Side-chain choices in a minibinder for a RanBP2-type domain

How can a small helical protein cover exposed nonpolar groups while accommodating the charges around them? This site, on a RanBP2-type domain-containing protein from Gammaproteobacteria, poses that problem twice: on a helical face, and on aromatic loops bordered by acidic residues.

Target sequence: MDNWFNLYRASHSLEAHALKGALEVEGIPVRLSGEGLAGAVGELPVDLLQVTLLVREQDRSRAGRVIERYQQRQGNGWLCGQCGEENEANFEICWRCRHDPHDA

Starting binder, 84 residues: PRRLIEAYYEAFLRILAAVVPEGEREARQRRFDASVRRIEREARSAKEVKHMMFNALREVFPDGNREDLAIILELGEARLRRRQ

Predicted complex (target, then binder):
Amino acid sequence: MDNWFNLYRASHSLEAHALKGALEVEGIPVRLSGEGLAGAVGELPVDLLQVTLLVREQDRSRAGRVIERYQQRQGNGWLCGQCGEENEANFEICWRCRHDPHDA
Amino acid sequence: PRRLIEAYYEAFLRILAAVVPEGEREARQRRFDASVRRIEREARSAKEVKHMMFNALREVFPDGNREDLAIILELGEARLRRRQ
């Protein structure tokens, strides 16, 4: 019997669907709980609606490692030495001013 | 660069269908399509494609934070790697 477990509570629908896609690339089926309310968000702030990612029990450990990897990237960002803007770890040049920190 | 742009476009379409109300999808897609055409003409490297794509995503998802938009780009890159 497939039991669906709460893996991660996303702050809003964009985060939930981005992470769902990341899990599916790894071959992990994902269900979302709470998204029906998010479908009414045209006039509402999306950050008021939380969406929970659910995975099968057999996938919990693997899925948890995927989520942990993405959470750790947020702590590994960098500040641009040219314009001072914050950049995600996976950006090779500054998203704002195009400065390449490896050229400095 | 064309395969990378296509991968980012596919990631965008999946997120657009999932989070934007049906009545708003065409306008946002049209705006993104204009940015993609500019990227196809102007980007000279994968780094520039990614930079321009991130800014194109910011325009069509103004409520999205940098972290979430960066994950969308990683989706496209991961899908491209899987196809290879």
């Amino acid at each position: 019997m497939d039991n669906w477990f709460n893996l991660y509570r996303a702050s809003h629908s964009l985060e939930a669907h981005a992470l769902k896609g990341a899990l599916e690339v790894e071959g992990i089926p994902v269900r979302l709980s709470g998204e029906g309310l998010a479908g009414a968000v045209g006039e509402l702030p999306v950050d008021l609606l939380q969406v929970t990612l659910l995975v099968r029990e057999q996938d919990r450990s693997r899925a948890g490692r995927v989520i942990e990897r993405y959470q750790q990237r947020q702590g590994n960002g960098w500040l641009c030495g040219q314009c001072g803007e914050e950049n995600e770890a996976n950006f090779e040049i500054c998203w704002r001013c195009r400065h390449d920190p490896h050229d400095a | 660069p064309r395969r990378l742009i296509e991968a980012y476009y596919e990631a965008f379409l999946r997120i657009l269908a999932a989070v934007v109300p049906e009545g708003e999808r065409e306008a946002r897609q049209r705006r993104f399509d204009a940015s993609v055409r500019r990227i196809e003409r102007e980007a000279r490297s994968a780094k520039e494609v990614k930079h321009m794509m991130f800014n194109a995503l910011r325009e069509v998802f103004p409520d999205g934070n940098r972290e979430d938009l960066a994950i969308i780009l990683e989706l496209g890159e991961a899908r491209l790697r899987r196809r290879q």

The structures and binding effects described here, however plausible, are computed rather than measured. Each trial makes one mutation in the baseline, the best binder so far.

Trial 1. Problem: Binder Leu75, in helix 4, rests against target Ala18, Gly21 and Ala22. If the binder carried L75R, would its predicted binding get stronger? Solution: No, it would weaken instead. No reliable bound arrangement emerges. This patch of small, nonpolar residues probably offers nothing to compensate for burying a charge.

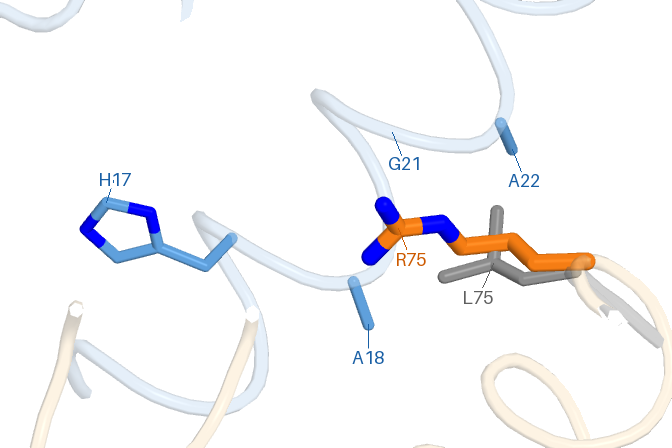
L75R beside target Ala18, Gly21 and Ala22, with the old side chain gray, the new one orange and target residues blue. Each close-up shows one of several predicted models, with close polar atoms joined by dashes; the text goes by what most predictions agree on, which may be fewer bonds.

Trial 2. Problem: Binder Ala70, also in helix 4, touches target Glu88 and Phe91. Is predicted binding worse or better with A70Q? Solution: Worse. The binder cannot be placed with confidence, perhaps because glutamine needs more room than alanine's methyl group occupies.

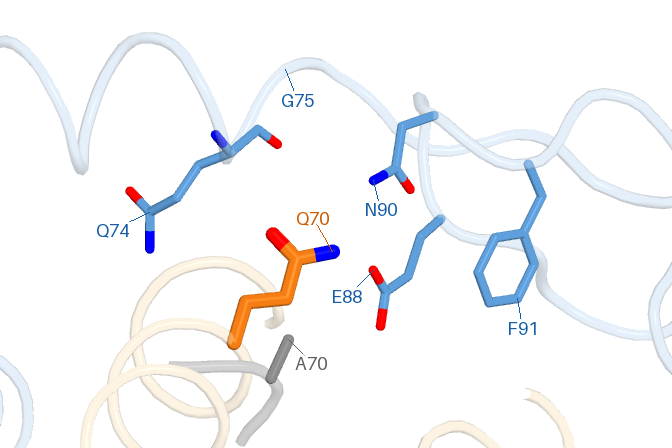
A70Q with target Gln74, Glu88 and Phe91.

Trial 3. Problem: Binder Lys50, in helix 3, contacts target Phe91 and hydrogen-bonds to the backbone of target Asn90. Determine whether K50L retains, exceeds or falls short of the baseline's predicted binding. Solution: It roughly retains it, and the baseline stands. Leucine meets target Glu92 as the binder shifts, and binder Arg14 gains a salt bridge to target Glu24. The new contacts may offset those lost.

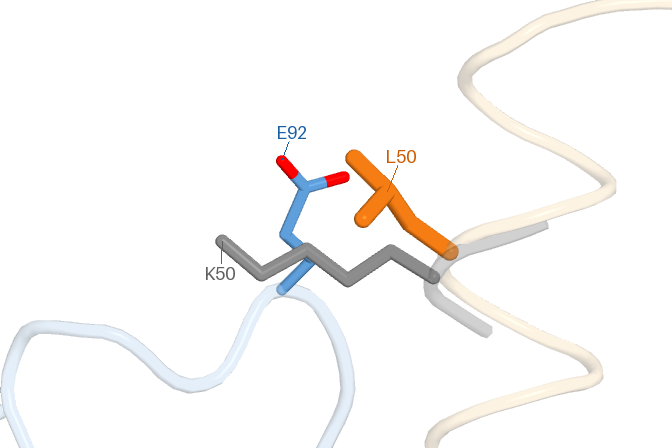
K50L with target Glu92, the old binder overlaid on the new pose.

Trial 4. Problem: Binder Asn65, in the loop before helix 4, only grazes target His12. Would N65P tighten or loosen the modelled grip? Solution: Tighten it greatly, so N65P enters the baseline. Proline settles against His12, and binder Lys47 trades its salt bridge with target Asp100 for one with target Glu92. Proline's ring restricts the backbone, so it may steady the loop while supplying a nonpolar surface for the histidine.

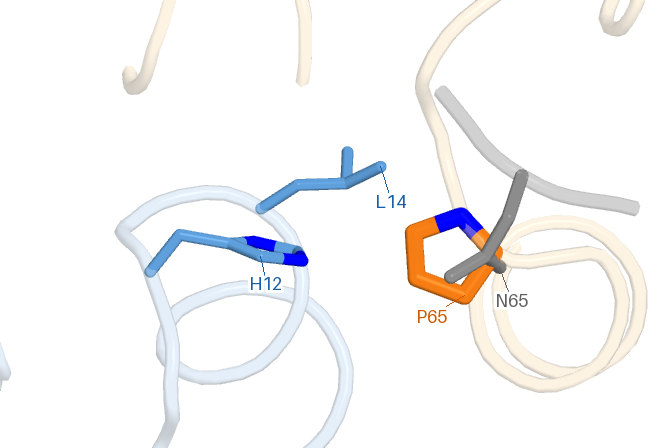
N65P with target His12 and Leu14.

Trial 5. Problem: Binder Ile15, in helix 1, lies against target Leu14 and His17. After I15V, how well is this binder expected to bind? Solution: Probably less well than before. Valine touches target Ala18 instead. One carbon shorter, it seems unable to cover the surface that isoleucine reaches.

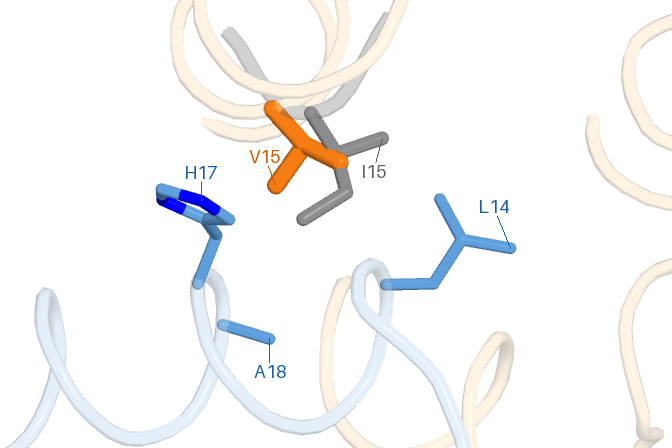
I15V with target Leu14, His17 and Ala18.

Trial 6. Problem: Binder Phe54, in helix 3, leans on target Phe91. Can the F54P variant out-bind the baseline in the predictions? Solution: No, it falls far short, and no dependable complex emerges. Proline removes the aromatic ring and cannot donate a backbone hydrogen bond, so within a helix it probably disturbs the fold as well.

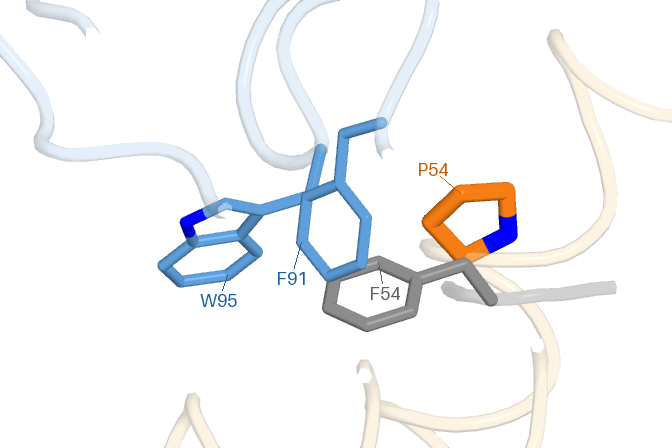
F54P with target Phe91 and Trp95.

Trial 7. Problem: Binder Asp68, early in helix 4, touches target Leu14 and Glu15, bringing two negative charges close. If the binder carried D68N, would its predicted binding get stronger? Solution: No, it would weaken sharply. Asparagine touches the same residues without the repulsion, so these contacts do not explain the loss. Aspartate's charge may help stabilize the start of its own helix.

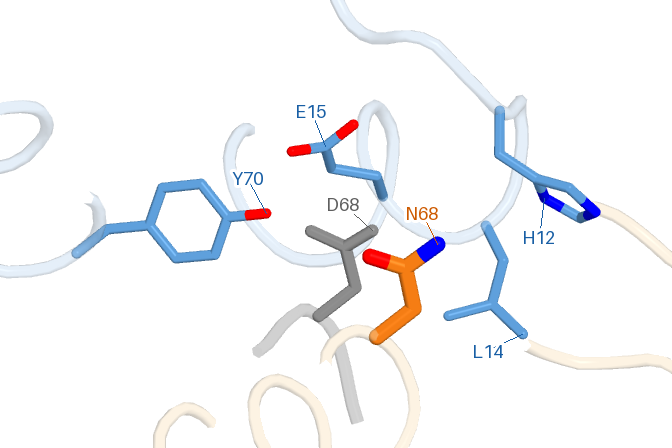
D68N with target His12, Leu14 and Glu15.

Trial 8. Problem: Binder Arg58, in helix 3, brushes target Trp95. Is computed binding worse or better with R58K? Solution: Worse. Lysine keeps the charge but makes no lasting contact with the target. Arginine's longer reach and flat guanidinium group may suit the tryptophan ring better.

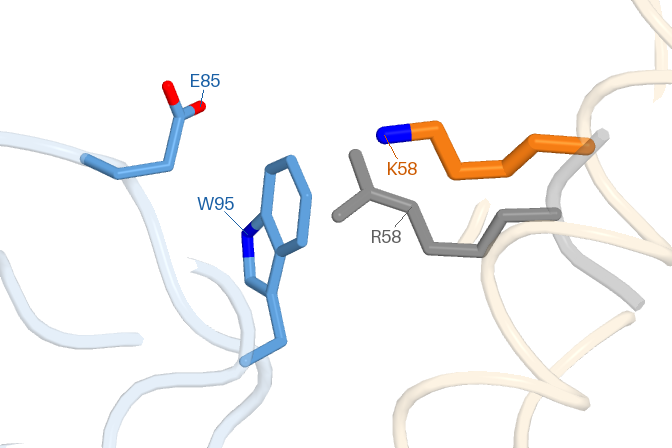
R58K with target Glu85 and Trp95.

Trial 9. Problem: Binder Asp68 still sits against target Leu14 and Glu15. Determine whether D68H retains, exceeds or falls short of the baseline's predicted binding. Solution: It falls short. Histidine contacts target His12 and hydrogen-bonds to Glu15. That bond may soften the loss relative to asparagine, yet apparently cannot replace what aspartate provides.

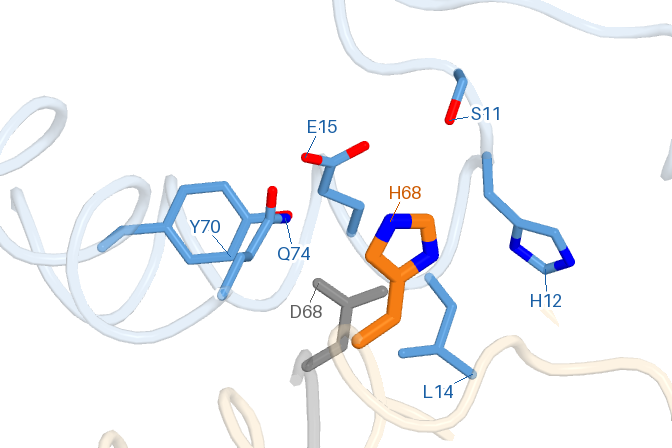
D68H with target His12, Leu14 and Glu15.

Trial 10. Problem: Binder Lys47, in helix 3, forms a salt bridge with target Glu92. Would K47H tighten or loosen the modelled grip? Solution: Loosen it greatly. Histidine lies against target Ile93, Trp95 and Arg98 instead, and binder Arg66 loses its salt bridge to target Glu86. A shorter, mostly neutral side chain is probably a poor partner for this loop's acidic residues.

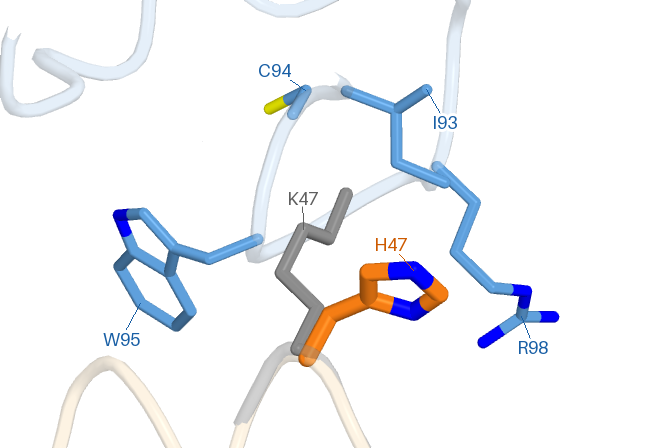
K47H with target Ile93, Trp95 and Arg98, the old binder overlaid on the new pose.

Trial 11. Problem: In the current baseline, binder Ala70 makes only faint contact with target Gln74. After A70L, how well is this binder expected to bind? Solution: Probably far less well than before. Leucine presses on target Gln74 and Glu88, while binder Leu75 leaves target Ala22. Together with A70Q, this suggests that extra bulk fits badly here, whether polar or nonpolar.

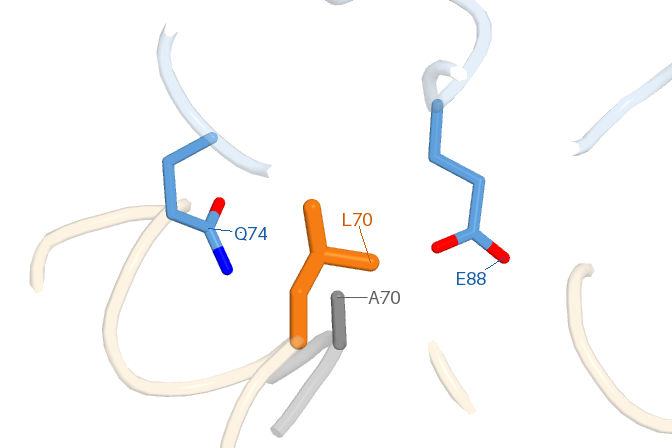
A70L with target Gln74 and Glu88.

Trial 12. Problem: Binder Val19, in helix 1, nestles among target Ser13, Leu14 and His17. Can the V19S variant out-bind the baseline in the predictions? Solution: No, it falls far short. Serine scarcely reaches those three residues. Small and polar, it likely leaves a gap that valine's methyl groups fill.

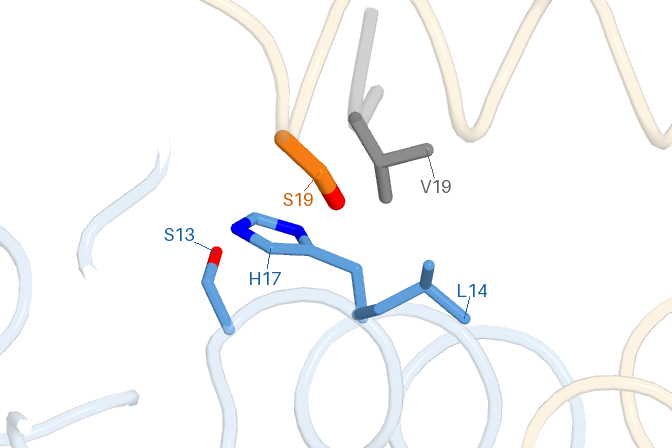
V19S with target Ser13, Leu14 and His17.

Trial 13. Problem: Binder Ala78, in helix 4, just reaches target Val25. If the binder carried A78L, would its predicted binding get stronger? Solution: No, it would become much weaker. Leucine contacts target Ala22 and Val25, but binder Lys47 and Arg66 lose their salt bridges to target Glu92 and Glu86. Added bulk at one edge may tilt the binder away from partners elsewhere.

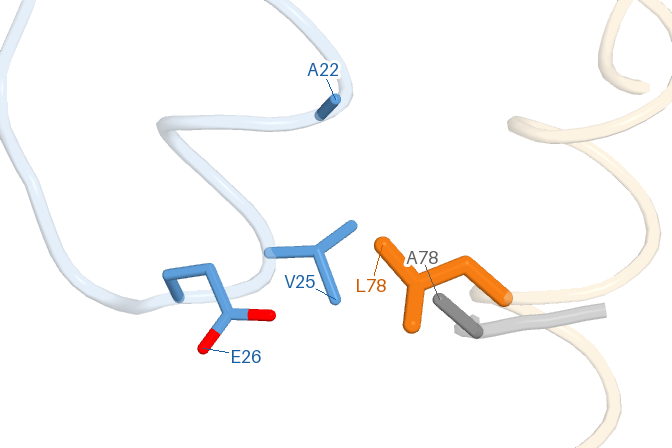
A78L with target Ala22, Val25 and Glu26.

Trial 14. Problem: Binder Lys50 now only skims target Phe91. Is computed binding worse or better with K50R? Solution: Much worse. Arginine rests on Phe91 and forms a salt bridge with target Glu88, but also approaches target Arg73. Repulsion between the positive groups may outweigh the gains, a cost that neutral leucine avoids.

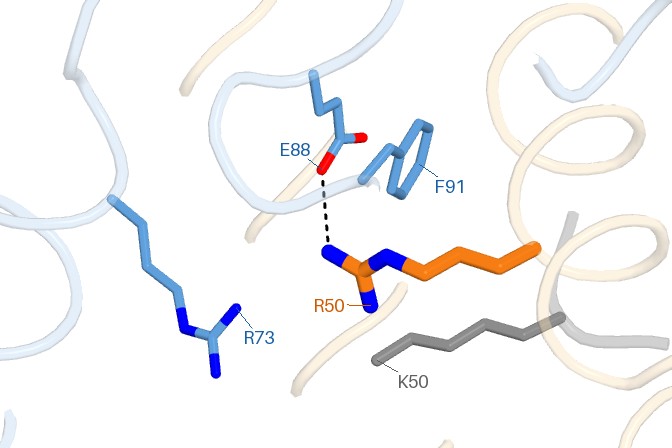
K50R with target Arg73, Glu88 and Phe91.

Trial 15. Problem: Binder Ile71, in helix 4, contacts target Ala18 and Tyr70. Determine whether I71L retains, exceeds or falls short of the baseline's predicted binding. Solution: It exceeds it, and I71L joins N65P in the baseline. Leucine fits against target Glu15, Leu19 and Tyr70. The two side chains are the same size, so moving the branch farther from the backbone probably improves the fit; leucine also tends to favor helices.

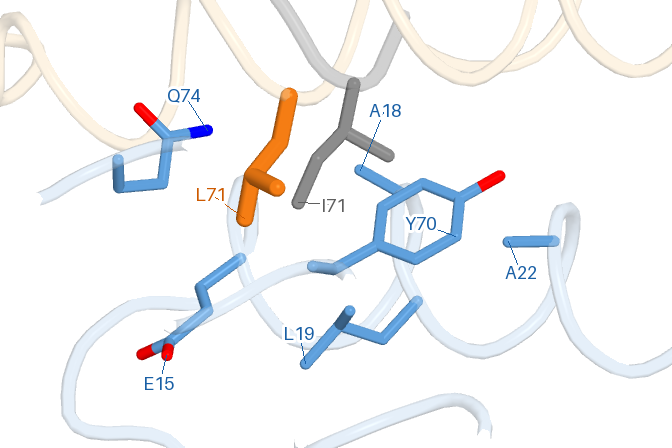
I71L with target Glu15, Ala18, Leu19 and Tyr70.

Trial 16. Problem: Binder Asp68 remains beside target Leu14 and Glu15. Would D68E tighten or loosen the modelled grip? Solution: Loosen it greatly. Glutamate hydrogen-bonds to target His12 but stays near the negative Glu15. Since asparagine and histidine also fare worse, the position seems to favor aspartate's short length and charge together, though the contacts do not show why.

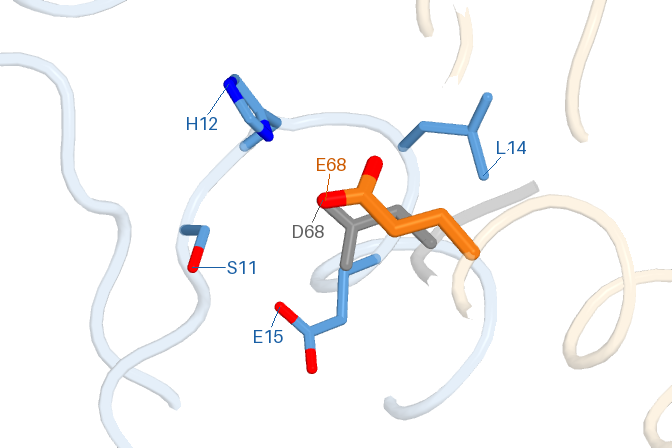
D68E with target His12, Leu14 and Glu15.

Trial 17. Problem: Binder His51, in helix 3, lies against target Phe91 and Trp95. After H51V, how well is this binder expected to bind? Solution: Probably better than before, so H51V is carried forward. Valine keeps both aromatic neighbors and adds target Ile93, while binder Phe54 gains contact with target Trp95 and binder Met52 with target Arg98. A compact, nonpolar side chain likely suits this hydrophobic cluster better than a polar ring.

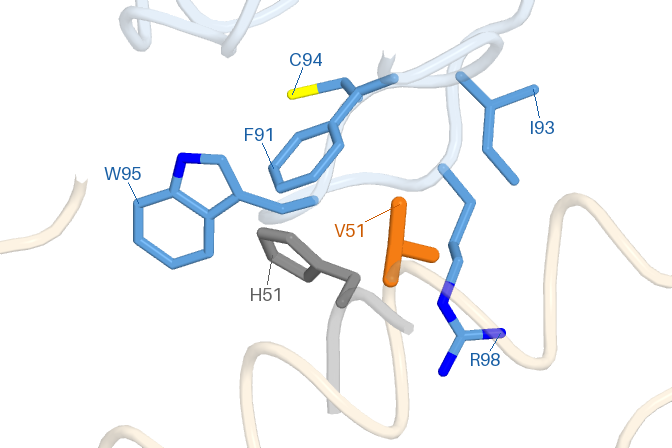
H51V with target Phe91, Ile93 and Trp95.

The best design overall is N65P/I71L/H51V. It is predicted to bind far better than the starting binder, and its interface is modelled with confidence.

Final sequence: PRRLIEAYYEAFLRILAAVVPEGEREARQRRFDASVRRIEREARSAKEVKVMMFNALREVFPDGPREDLALILELGEARLRRRQ

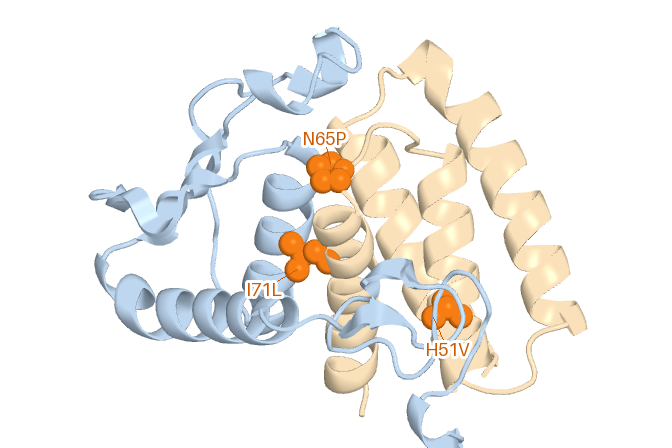
The final complex, with the target pale blue, the binder pale orange and the side chains changed by N65P/I71L/H51V as orange spheres.

What does this target want from a binder? The predictions favor closely fitted nonpolar side chains on both patches. On the target's helical face, these are binder Ile15 and Val19 around target His17, binder Leu71 against target Leu19 and Tyr70, and binder Leu75 over target Gly21. At target Phe91 and Trp95, they are binder Val51 and Phe54. Around these patches, the favored binder residues are proline at loop position 65, lysine at 47 near the target's acids, arginine at 58 beside the tryptophan, and aspartate at 68 despite its like-charged neighbor.

The predictions also favor keeping binder positions 70 and 78 small, even where a larger residue adds contacts. Binder position 50 tolerates leucine in the starting design, but arginine there is best avoided. So are arginine at 75, shorter side chains at 15 and 19, and proline within the helix at 54.